Substitutions in a nanobody against a phosphatase-like bacterial domain, and what each does at the interface

The target is a beta-lactamase hydrolase-like protein, a phosphatase-like domain from Alphaproteobacteria. The binder is a nanobody of 119 residues. Both chains are numbered sequentially from their first residue, so the antibody numbers follow no standard scheme.

Target: MTDFRRVTDDLSVSPQIRVEDVEEAARQGFRTIINNRPDGETPDQPPSREIEAAAQAAGLAYFHIPVTGGPTPQQVETTGKVLADAARPVLAFCRSGTRSIVTWSLCQAASGARPRDELVELGRQAGYDLSGVLGG

Starting nanobody: EVQLLESGGGLVQPGGSLRLSCAASGRSISDYAMAWFRQAPGKERELVSEIQWDGTTKYADSVKGRFTISRDNSKNTLYLQMNSLKPEDTAVYYCNAWRERPNRMDLYWGQGTLVTVSS

Here is the predicted structure of the unmutated complex.
């Protein structure tokens, strides 16, 4: 059973997905997967390359943008470019989904696409407290 | 809230040493992971070294054996001892602190301190 947490019509975030969850993401209509988790964080973690192979087999675009600690300004910029061009909807994951929604929210704030208080509320509705990065 | 202030940067000859400090204020950082990142002109910001709240450390391959990360929780301060410096170590060095919970992150960056290694 998957735990894809909807943030907007265009973005959902998730804890670590399994290789078999990629087919379910495709079945639910996702077109792009972003992996925000560095390889090797836990011994049981599927490697990025295996999830990428499953995404390719299912016809999904795949990006590995690993975030250690908080996202750097370059990672925020890179993620913004990917999101601007990606086929929607997008599923982004890391260990708990937190780094994924944090990175997305910083992209949104930097571009001015959404006010910070709206981003904090979207986070809350998806099960995340973004006030520690957005000041809300 | 946490504010991070780096110091100890400067001009040094190849083979020299510097010690960077990052003083945290506003609250204790004892349960935070902390790291040094660096950014050379025209390059992406890269991880140099990381230290967890339990003292576990990690180093980029390019600095192993030359740099030592440490923390002093009683002074709320992170350090980077940089020995055997090379011109390729020239960069702005940034202090970073984060605490990640299953549904929340607290994230802070310092403003950076410039290290120049030149002959």
């Amino acid at each position: 059973m998957t735990d894809f947490r909807r943030v907007t019509d265009d973005l959902s975030v998730s804890p670590q997905i399994r290789v078999e969850d990629v087919e379910e993401a495709a079945r639910q209509g996702f077109r792009t997967i972003i992996n925000n988790r560095p390889d090797g964080e836990t011994p049981d973690q599927p490697p990025s390359r295996e999830i990428e192979a499953a995404a390719q087999a299912a016809g999904l675009a795949y990006f590995h943008i690993p975030v250690t600690g908080g996202p750097t300004p370059q990672q925020v910029e890179t993620t913004g470019k990917v999101l601007a061009d990606a086929a929607r909807p997008v599923l982004a994951f890391c260990r708990s989904g937190t780094r994924s929604i944090v990175t997305w929210s910083l992209c949104q704030a930097a571009s001015g696409a959404r006010p910070r208080d709206e981003l904090v509320e979207l986070g809350r509705q998806a099960g995340y407290d973004l006030s520690g990065v957005l000041g809300g | 809230e946490v504010q991070l202030l780096e110091s100890g940067g400067g001009l040094v000859q190849p083979g020299g040493s510097l010690r960077l400090s990052c003083a945290a204020s506003g609250r204790s950082i004892s349960d935070y992971a902390m790291a040094w990142f660096r950014q050379a002109p025209g390059k992406e910001r890269e991880l140099v070294s990381e230290i967890q709240w339990d003292g576990t450390t990690k180093y980029a391959d390019s600095v192993k054996g030359r740099f030592t990360i440490s923390r002093d929780n009683s002074k709320n301060t992170l350090y980077l001892q940089m020995n055997s410096l090379k011109p390729e170590d020239t960069a702005v060095y940034y202090c970073n602190a984060w605490r990640e919970r299953p549904n929340r992150m607290d994230l802070y960056w310092g403003q950076g301190t410039l290290v120049t290694v030149s002959s």

The site on the target combines loops around Thr68 to Thr72, Ser96 and Gly127 to Asp129 with helix residues such as Thr98, Arg99, Val102 and Val133. It offers a greasy patch, a positive charge at Arg99 and a negative one at Asp129. The binder covers it mostly with CDR3, while framework residues Phe37, Glu44 and Arg45 lie against target Thr72, Gln74 and Pro73. Every structure and every binding outcome below is computed; nothing here has been measured. Each trial is compared with the reference, meaning the best design so far.

Trial 1 makes two CDR3 substitutions, asparagine 103 to lysine and leucine 107 to asparagine. Asn103 rests on target Tyr128 and shares a backbone-to-backbone hydrogen bond with Asp129; Leu107 covers Gly70 and Val133. Effect on affinity, both substitutions together: predicted detrimental. The reference stays as it is. Lys103 keeps both contacts and adds a backbone hydrogen bond to Thr98, but Asn107 makes only slight contact with the target. A likely reason is that a polar side chain covers the greasy patch poorly, though the pair isn't separated.

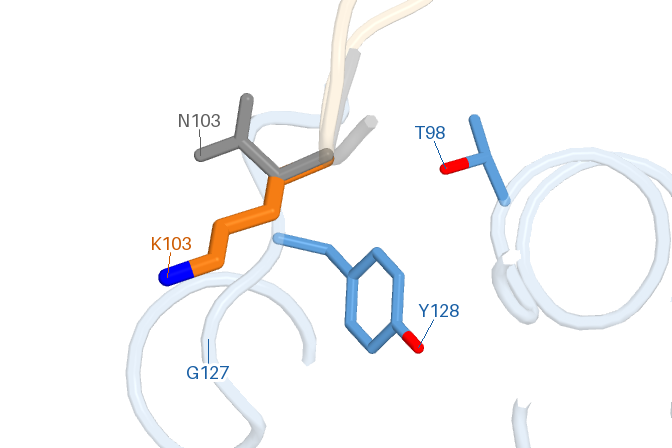
Asparagine 103 to lysine, near target Thr98, Gly127 and Tyr128, with the old side chain in gray, the new one in orange and target residues in blue. In every panel, a dashed line is a polar contact in that particular model; the text follows the consensus of the predictions, so the two can differ.

Trial 2 substitutes two neighbors in CDR3, proline 102 to histidine and asparagine 103 to serine. Pro102 makes backbone hydrogen bonds to target Ser96 and Thr98, and Asn103 has the Tyr128 and Asp129 contacts described above. Once both are introduced, the modelled interaction between this binder and the target strengthens, and the double variant becomes the reference. Ser103 keeps its predecessor's contacts, while His102 has no lasting one. Nearby, Glu100 trades its salt bridge with target Arg99 for hydrogen bonds to Ser96 and Thr98, and Trp98 now also reaches Thr68. These mixed changes don't clearly explain the gain.

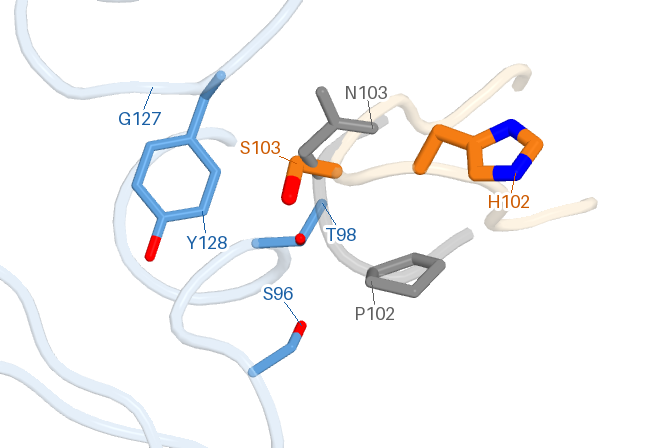
Proline 102 to histidine and asparagine 103 to serine, near target Ser96, Thr98, Gly127 and Tyr128.

Trial 3 pairs glutamate 50 to tyrosine, in CDR2, with arginine 104 to glycine, in CDR3. Glu50 only grazes target Thr68. Arg104 forms a salt bridge with Asp129 and a hydrogen bond to Ser131. The variant with both substitutions is predicted to be a much weaker binder than the reference, which is kept. Tyr50 settles against Thr68, but Gly104 is left with faint contact to Thr98 and Asp129. Losing the positive charge opposite Asp129 probably contributes, although Tyr50 could share the blame.

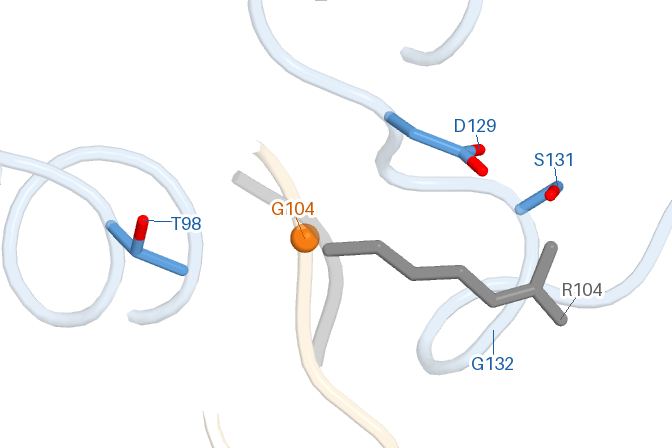
Arginine 104 to glycine, near target Thr98, Asp129, Ser131 and Gly132.

Trial 4 substitutes serine 103 to glycine and aspartate 106 to glutamate, both in CDR3. Ser103 sits on target Tyr128 and holds the backbone bond to Asp129; Asp106 has marginal contact with Gly132. For this double variant, binding to the target probably deteriorates, so the reference is unchanged. Gly103 keeps the backbone bond but loses Tyr128, and Glu106 has no steady contact. Glycine has no side chain to lay on Tyr128, which may matter, but the two substitutions can't be told apart.

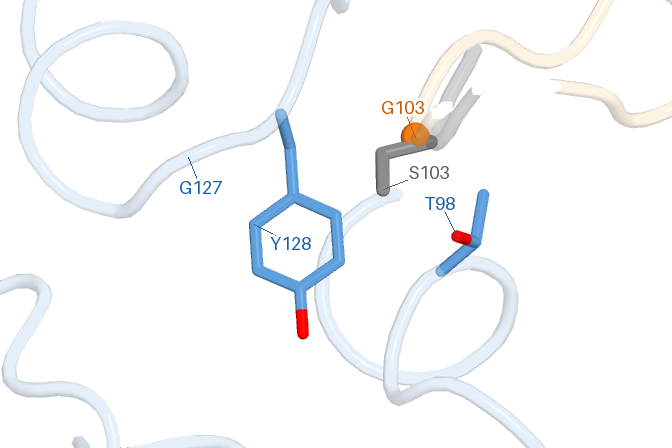
Serine 103 to glycine, near target Thr98, Gly127 and Tyr128.

Trial 5 combines arginine 101 to threonine with methionine 105 to leucine in CDR3. Arg101 has no steady target contact, while Met105 covers Gly69, Gly70, Val102 and Val133. If both substitutions are made, the binder is expected to bind the target better, and this version is the new reference. Thr101 gains a backbone hydrogen bond to Thr98. Leu105 keeps most of the greasy contact, missing only Gly70, and Glu100 regains its salt bridge with Arg99. That pairing of opposite charges may help, but the gain can't be assigned to either substitution.

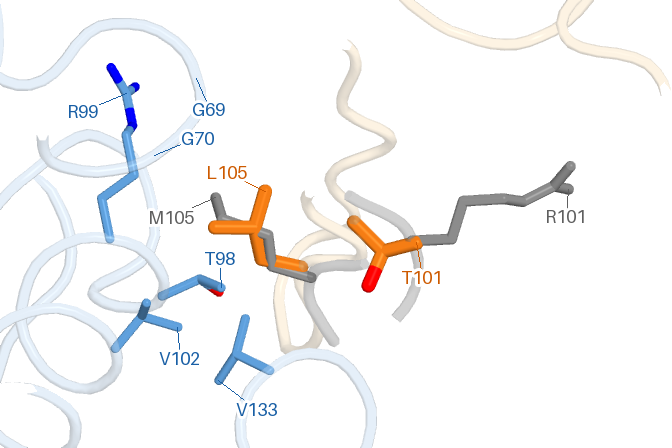
Arginine 101 to threonine and methionine 105 to leucine, near target Gly69, Gly70, Thr98, Arg99, Val102 and Val133.

Trial 6 is a single substitution, serine 103 to proline. In the reference, Ser103 touches target Tyr128 and makes backbone hydrogen bonds to Thr98 and Asp129. Effect on affinity, serine 103 to proline: predicted strongly detrimental. The reference stands. Pro103 retains Tyr128 and the Asp129 bond but loses the one to Thr98, and the backbone bonds of neighboring His102 to Ser96 and Thr98 vanish too. Proline's rigid ring probably doesn't suit the backbone here.

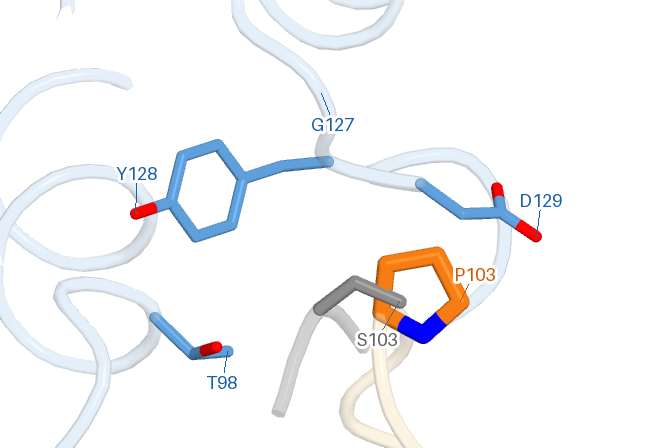
Serine 103 to proline, near target Thr98, Gly127, Tyr128 and Asp129.

Trial 7 tests leucine 107 to arginine alone. Leu107 lies on target Gly70. Once arginine 107 is introduced, the modelled interaction between this binder and the target persists essentially unaltered, so the reference is retained. Arg107 also lies on Gly70, though nearby Leu105 loses Gly69 and Val133. The carbon chain of arginine can plausibly cover a glycine about as well as leucine does.

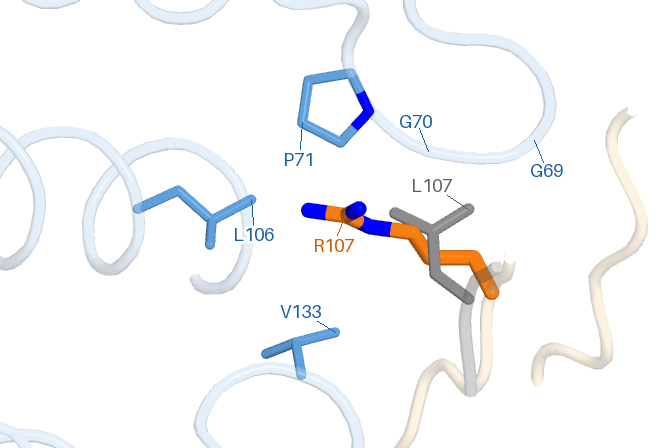
Leucine 107 to arginine, near target Gly69, Gly70, Pro71, Leu106 and Val133.

Trial 8 substitutes glutamate 100 to proline and aspartate 106 to asparagine. Glu100 holds the salt bridge with target Arg99; Asp106 just brushes Gly132. The double variant is, by prediction, a far weaker binder than the reference, which carries on. Pro100 has no steady contact, whereas Asn106 brushes Gly132 as before. Ser103 also loses its backbone bond to Thr98. The missing negative charge opposite Arg99 is the likelier cause, with some doubt because two positions change.

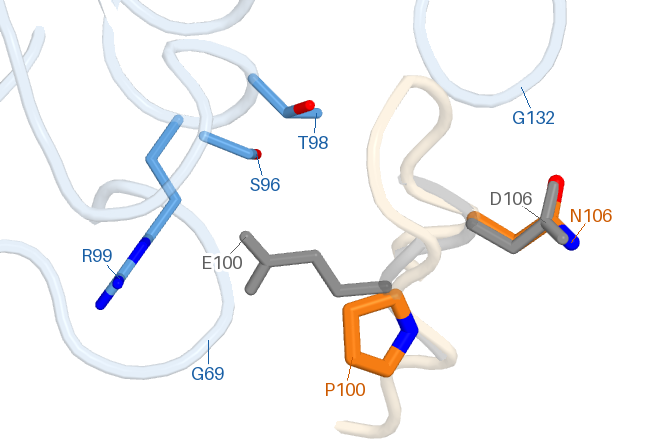
Glutamate 100 to proline and aspartate 106 to asparagine, near target Gly69, Ser96, Thr98, Arg99 and Gly132.

Trial 9 brings threonine 101 to isoleucine and leucine 107 to valine. Thr101 makes a backbone hydrogen bond to target Thr98, and Leu107 covers Gly70. For this variant, binding to the target probably persists about unchanged, and the reference isn't replaced. Ile101 loses its bond, while Val107 still covers Gly70. Glu100 swaps the Arg99 salt bridge for hydrogen bonds to Ser96 and Thr98, which may offset the loss.

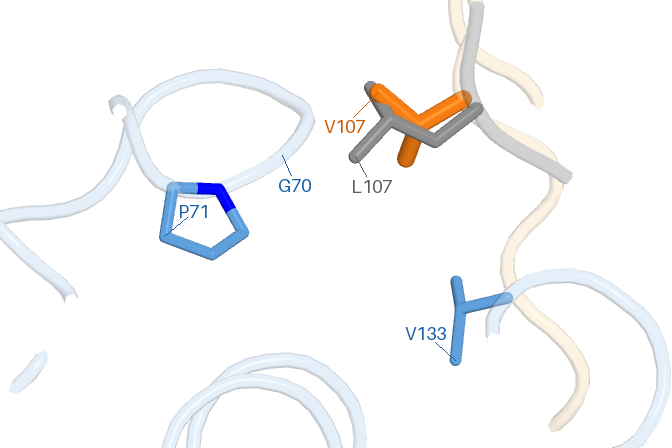
Leucine 107 to valine, near target Gly70, Pro71 and Val133.

Trial 10 substitutes tryptophan 98 to histidine and histidine 102 to tyrosine. Trp98 lies over target Thr68 and Gly69; His102 makes backbone hydrogen bonds to Ser96 and Thr98. If both are made, the binder is predicted to bind the target about equally well, so the reference remains. His98 keeps Gly69 but not Thr68. Tyr102 preserves the backbone bonds, rests on Ser96 and adds a hydrogen bond to Arg5. The larger Tyr102 perhaps makes up for the smaller side chain at 98.

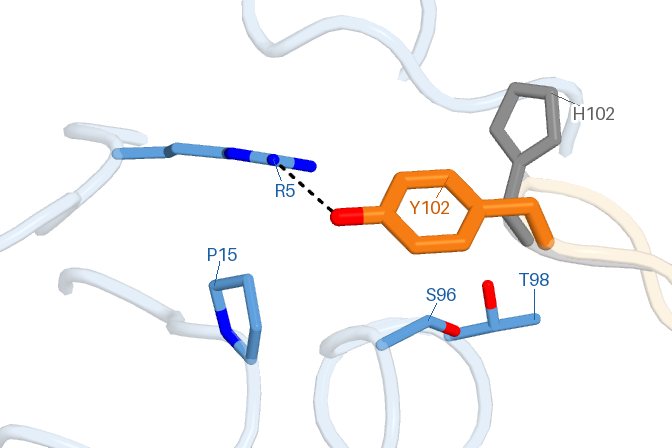
Histidine 102 to tyrosine, near target Arg5, Pro15, Ser96 and Thr98.

Trial 11 changes only leucine 107 to phenylalanine. Leu107 again touches just Gly70 of the target. Effect on affinity, leucine 107 to phenylalanine: predicted beneficial. The variant takes over as the reference. Phe107 covers Gly70, Pro71, Leu106 and Val133, while Leu105 gives up Val133. The larger aromatic side chain likely buries more of the greasy patch.

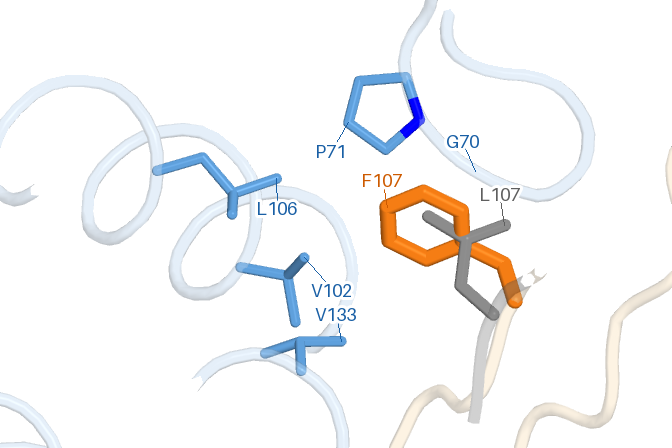
Leucine 107 to phenylalanine, near target Gly70, Pro71, Val102, Leu106 and Val133.

Trial 12 replaces two greasy residues, leucine 105 to asparagine and phenylalanine 107 to isoleucine. Leu105 sits on target Val102, and Phe107 has the four contacts just listed. Once both are introduced, the interaction between this binder and the target is predicted to weaken greatly; the reference holds. The binder shifts on the target. Asn105 turns to Thr98, Ile107 barely meets the same residue, and His102 loses its backbone bonds. Polar asparagine probably suits the greasy patch badly, but the substitutions come together.

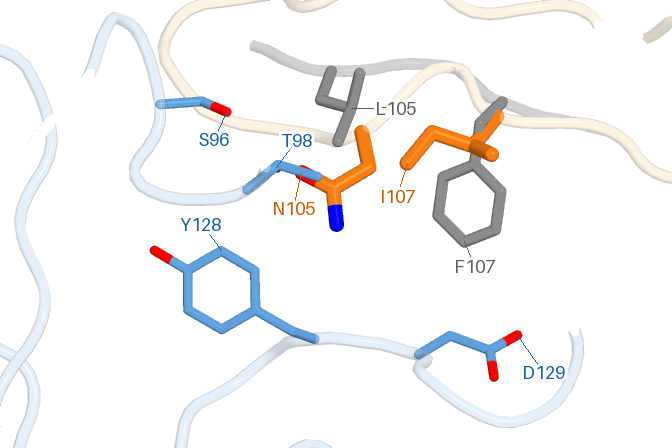
Leucine 105 to asparagine and phenylalanine 107 to isoleucine, with the old binder laid onto the new pose, near target Ser96, Thr98, Tyr128 and Asp129.

Trial 13 combines threonine 101 to leucine with arginine 104 to threonine. Thr101 has its backbone bond to target Thr98, and Arg104 its salt bridge with Asp129. The double variant is predicted to be a weaker binder than the reference, which stays in place. Leu101 has no steady contact, and Thr104 only skims Thr98 and Asp129. Glu100 also stops resting on Arg99. Loss of the charge pair at Asp129 is a reasonable suspect, not a proven one.

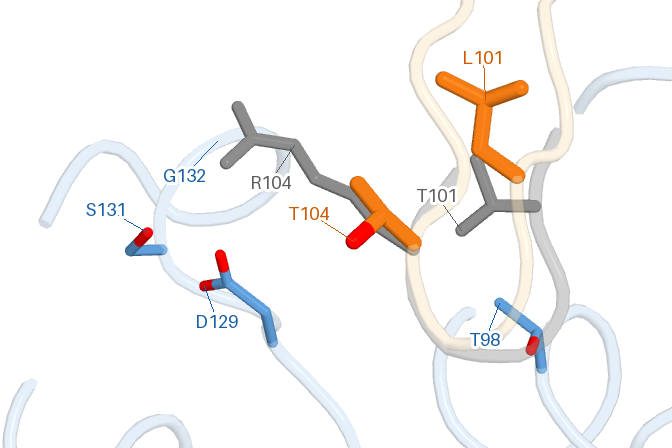
Threonine 101 to leucine and arginine 104 to threonine, near target Thr98, Asp129, Ser131 and Gly132.

Trial 14 substitutes glutamate 50 to valine in CDR2 and aspartate 106 to asparagine in CDR3. Both old residues have only marginal contact, Glu50 with target Thr68 and Asp106 with Gly132. For this variant, binding to the target probably deteriorates badly, and the reference is kept. The model gives no trustworthy placement of the binder, so there are no new contacts to interpret, and the old ones are too faint to explain so large a loss.

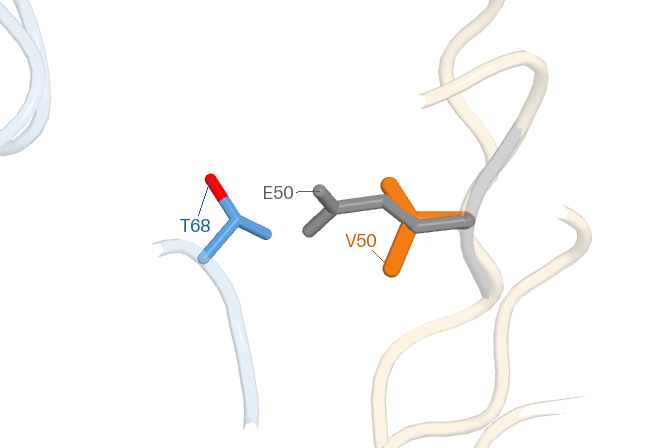
Glutamate 50 to valine, with the variant laid onto the earlier design's pose, near target Thr68.

Trial 15 substitutes serine 103 to asparagine and leucine 105 to methionine, restoring the starting residue at each position. Ser103 touches target Tyr128 and bonds through its backbone to Thr98 and Asp129; Leu105 covers Val102. If both are made, the binder is expected to bind the target about equally well, and the reference doesn't change. Asn103 reproduces every contact of serine. Met105 moves to Gly69 and Arg99, still a greasy side chain of similar size, which may be why little changes.

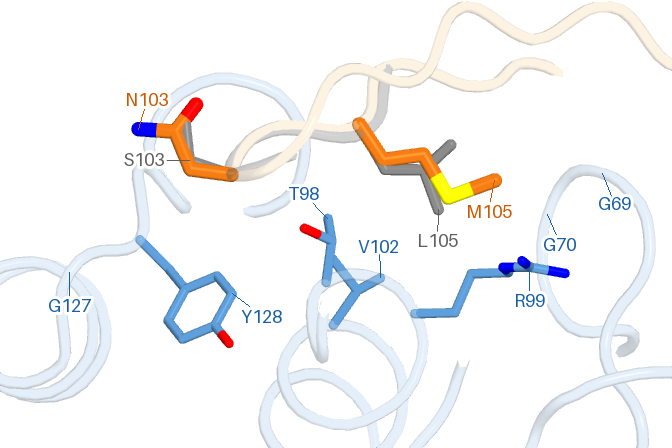
Serine 103 to asparagine and leucine 105 to methionine, near target Gly69, Gly70, Thr98, Arg99, Val102, Gly127 and Tyr128.

Trial 16 substitutes leucine 105 to lysine and phenylalanine 107 to histidine. Leu105 covers target Val102, and Phe107 covers Gly70, Pro71, Leu106 and Val133. Effect on affinity, both substitutions together: predicted severely detrimental. The reference survives. Again the binder can't be placed reliably, so new contacts can't be read. Putting a charged and a polar side chain where two greasy ones sat is the probable problem.

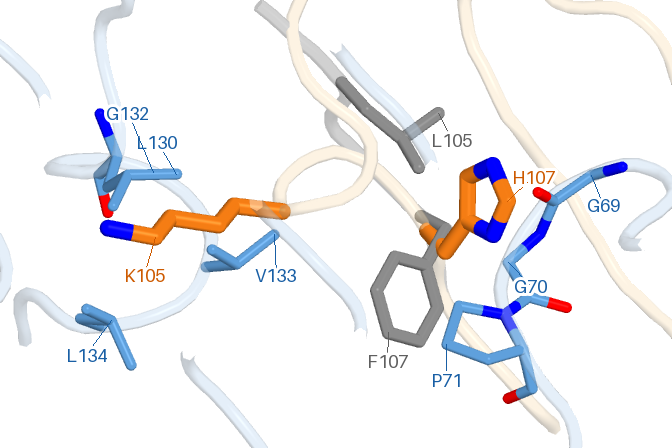
Leucine 105 to lysine and phenylalanine 107 to histidine, with the variant laid onto the earlier design's pose, near target Gly69, Gly70, Pro71, Leu130, Gly132, Val133 and Leu134.

Trial 17 substitutes aspartate 106 to asparagine and phenylalanine 107 to tyrosine. Asp106 grazes target Gly132, and Phe107 has its four greasy contacts. Once both are introduced, the predicted interaction between this binder and the target stays about the same, so the reference is not replaced. Asn106 still grazes Gly132, and Tyr107 loses only Leu106. Tyrosine keeps the aromatic ring, which probably preserves most of the cover.

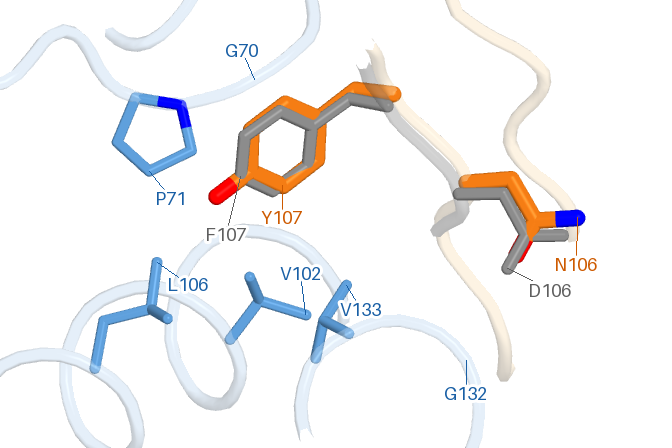
Aspartate 106 to asparagine and phenylalanine 107 to tyrosine, near target Gly70, Pro71, Val102, Leu106, Gly132 and Val133.

The best design overall is therefore the one from trial 11, predicted to bind far better than the start. It carries threonine 101, histidine 102, serine 103, leucine 105 and phenylalanine 107.

Final nanobody: EVQLLESGGGLVQPGGSLRLSCAASGRSISDYAMAWFRQAPGKERELVSEIQWDGTTKYADSVKGRFTISRDNSKNTLYLQMNSLKPEDTAVYYCNAWRETHSRLDFYWGQGTLVTVSS

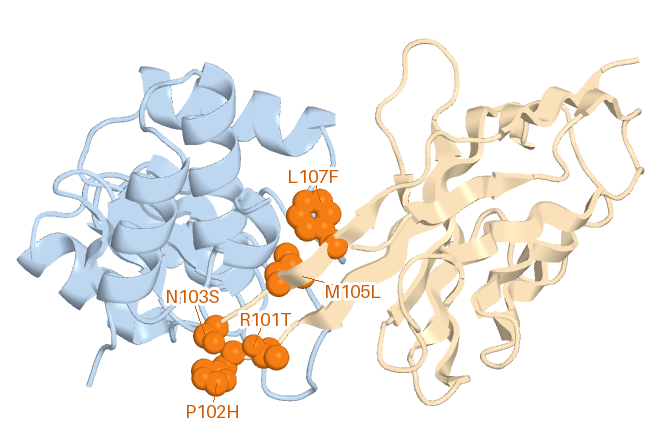
The whole final complex, with the target in pale blue, the binder in pale orange and the side chains that differ from the start as orange spheres.

What does this target want from a binder? The predictions favor a greasy side chain at 105, where leucine and methionine both serve and where asparagine and lysine appear only in variants that fall far behind. At 107 they favor an aromatic: phenylalanine beats leucine on its own, and tyrosine holds level in a pair. Arginine does as well as leucine there, so the position isn't strictly greasy, but asparagine and histidine occur only in losing pairs.

Keep a negative charge at 100 to face target Arg99 and a positive one at 104 to face Asp129. Every variant that drops either is predicted to lose, though always alongside a second substitution. At 103, serine or asparagine fits beside Tyr128; proline is the clearest thing to avoid, since it fails alone, and glycine looks doubtful. Positions 98, 101 and 102 seem more forgiving, judging from pairs that hold level. Asparagine at 106 is tolerated beside tyrosine 107, which shifts suspicion in trial 14 toward the loss of Glu50. That glutamate is best left alone, even though its contacts don't show why.

The framework contacts at 37, 44 and 45, and Trp109, whose side chain hydrogen bonds to the backbone of target Pro71, are never varied, so their importance remains untested even by prediction.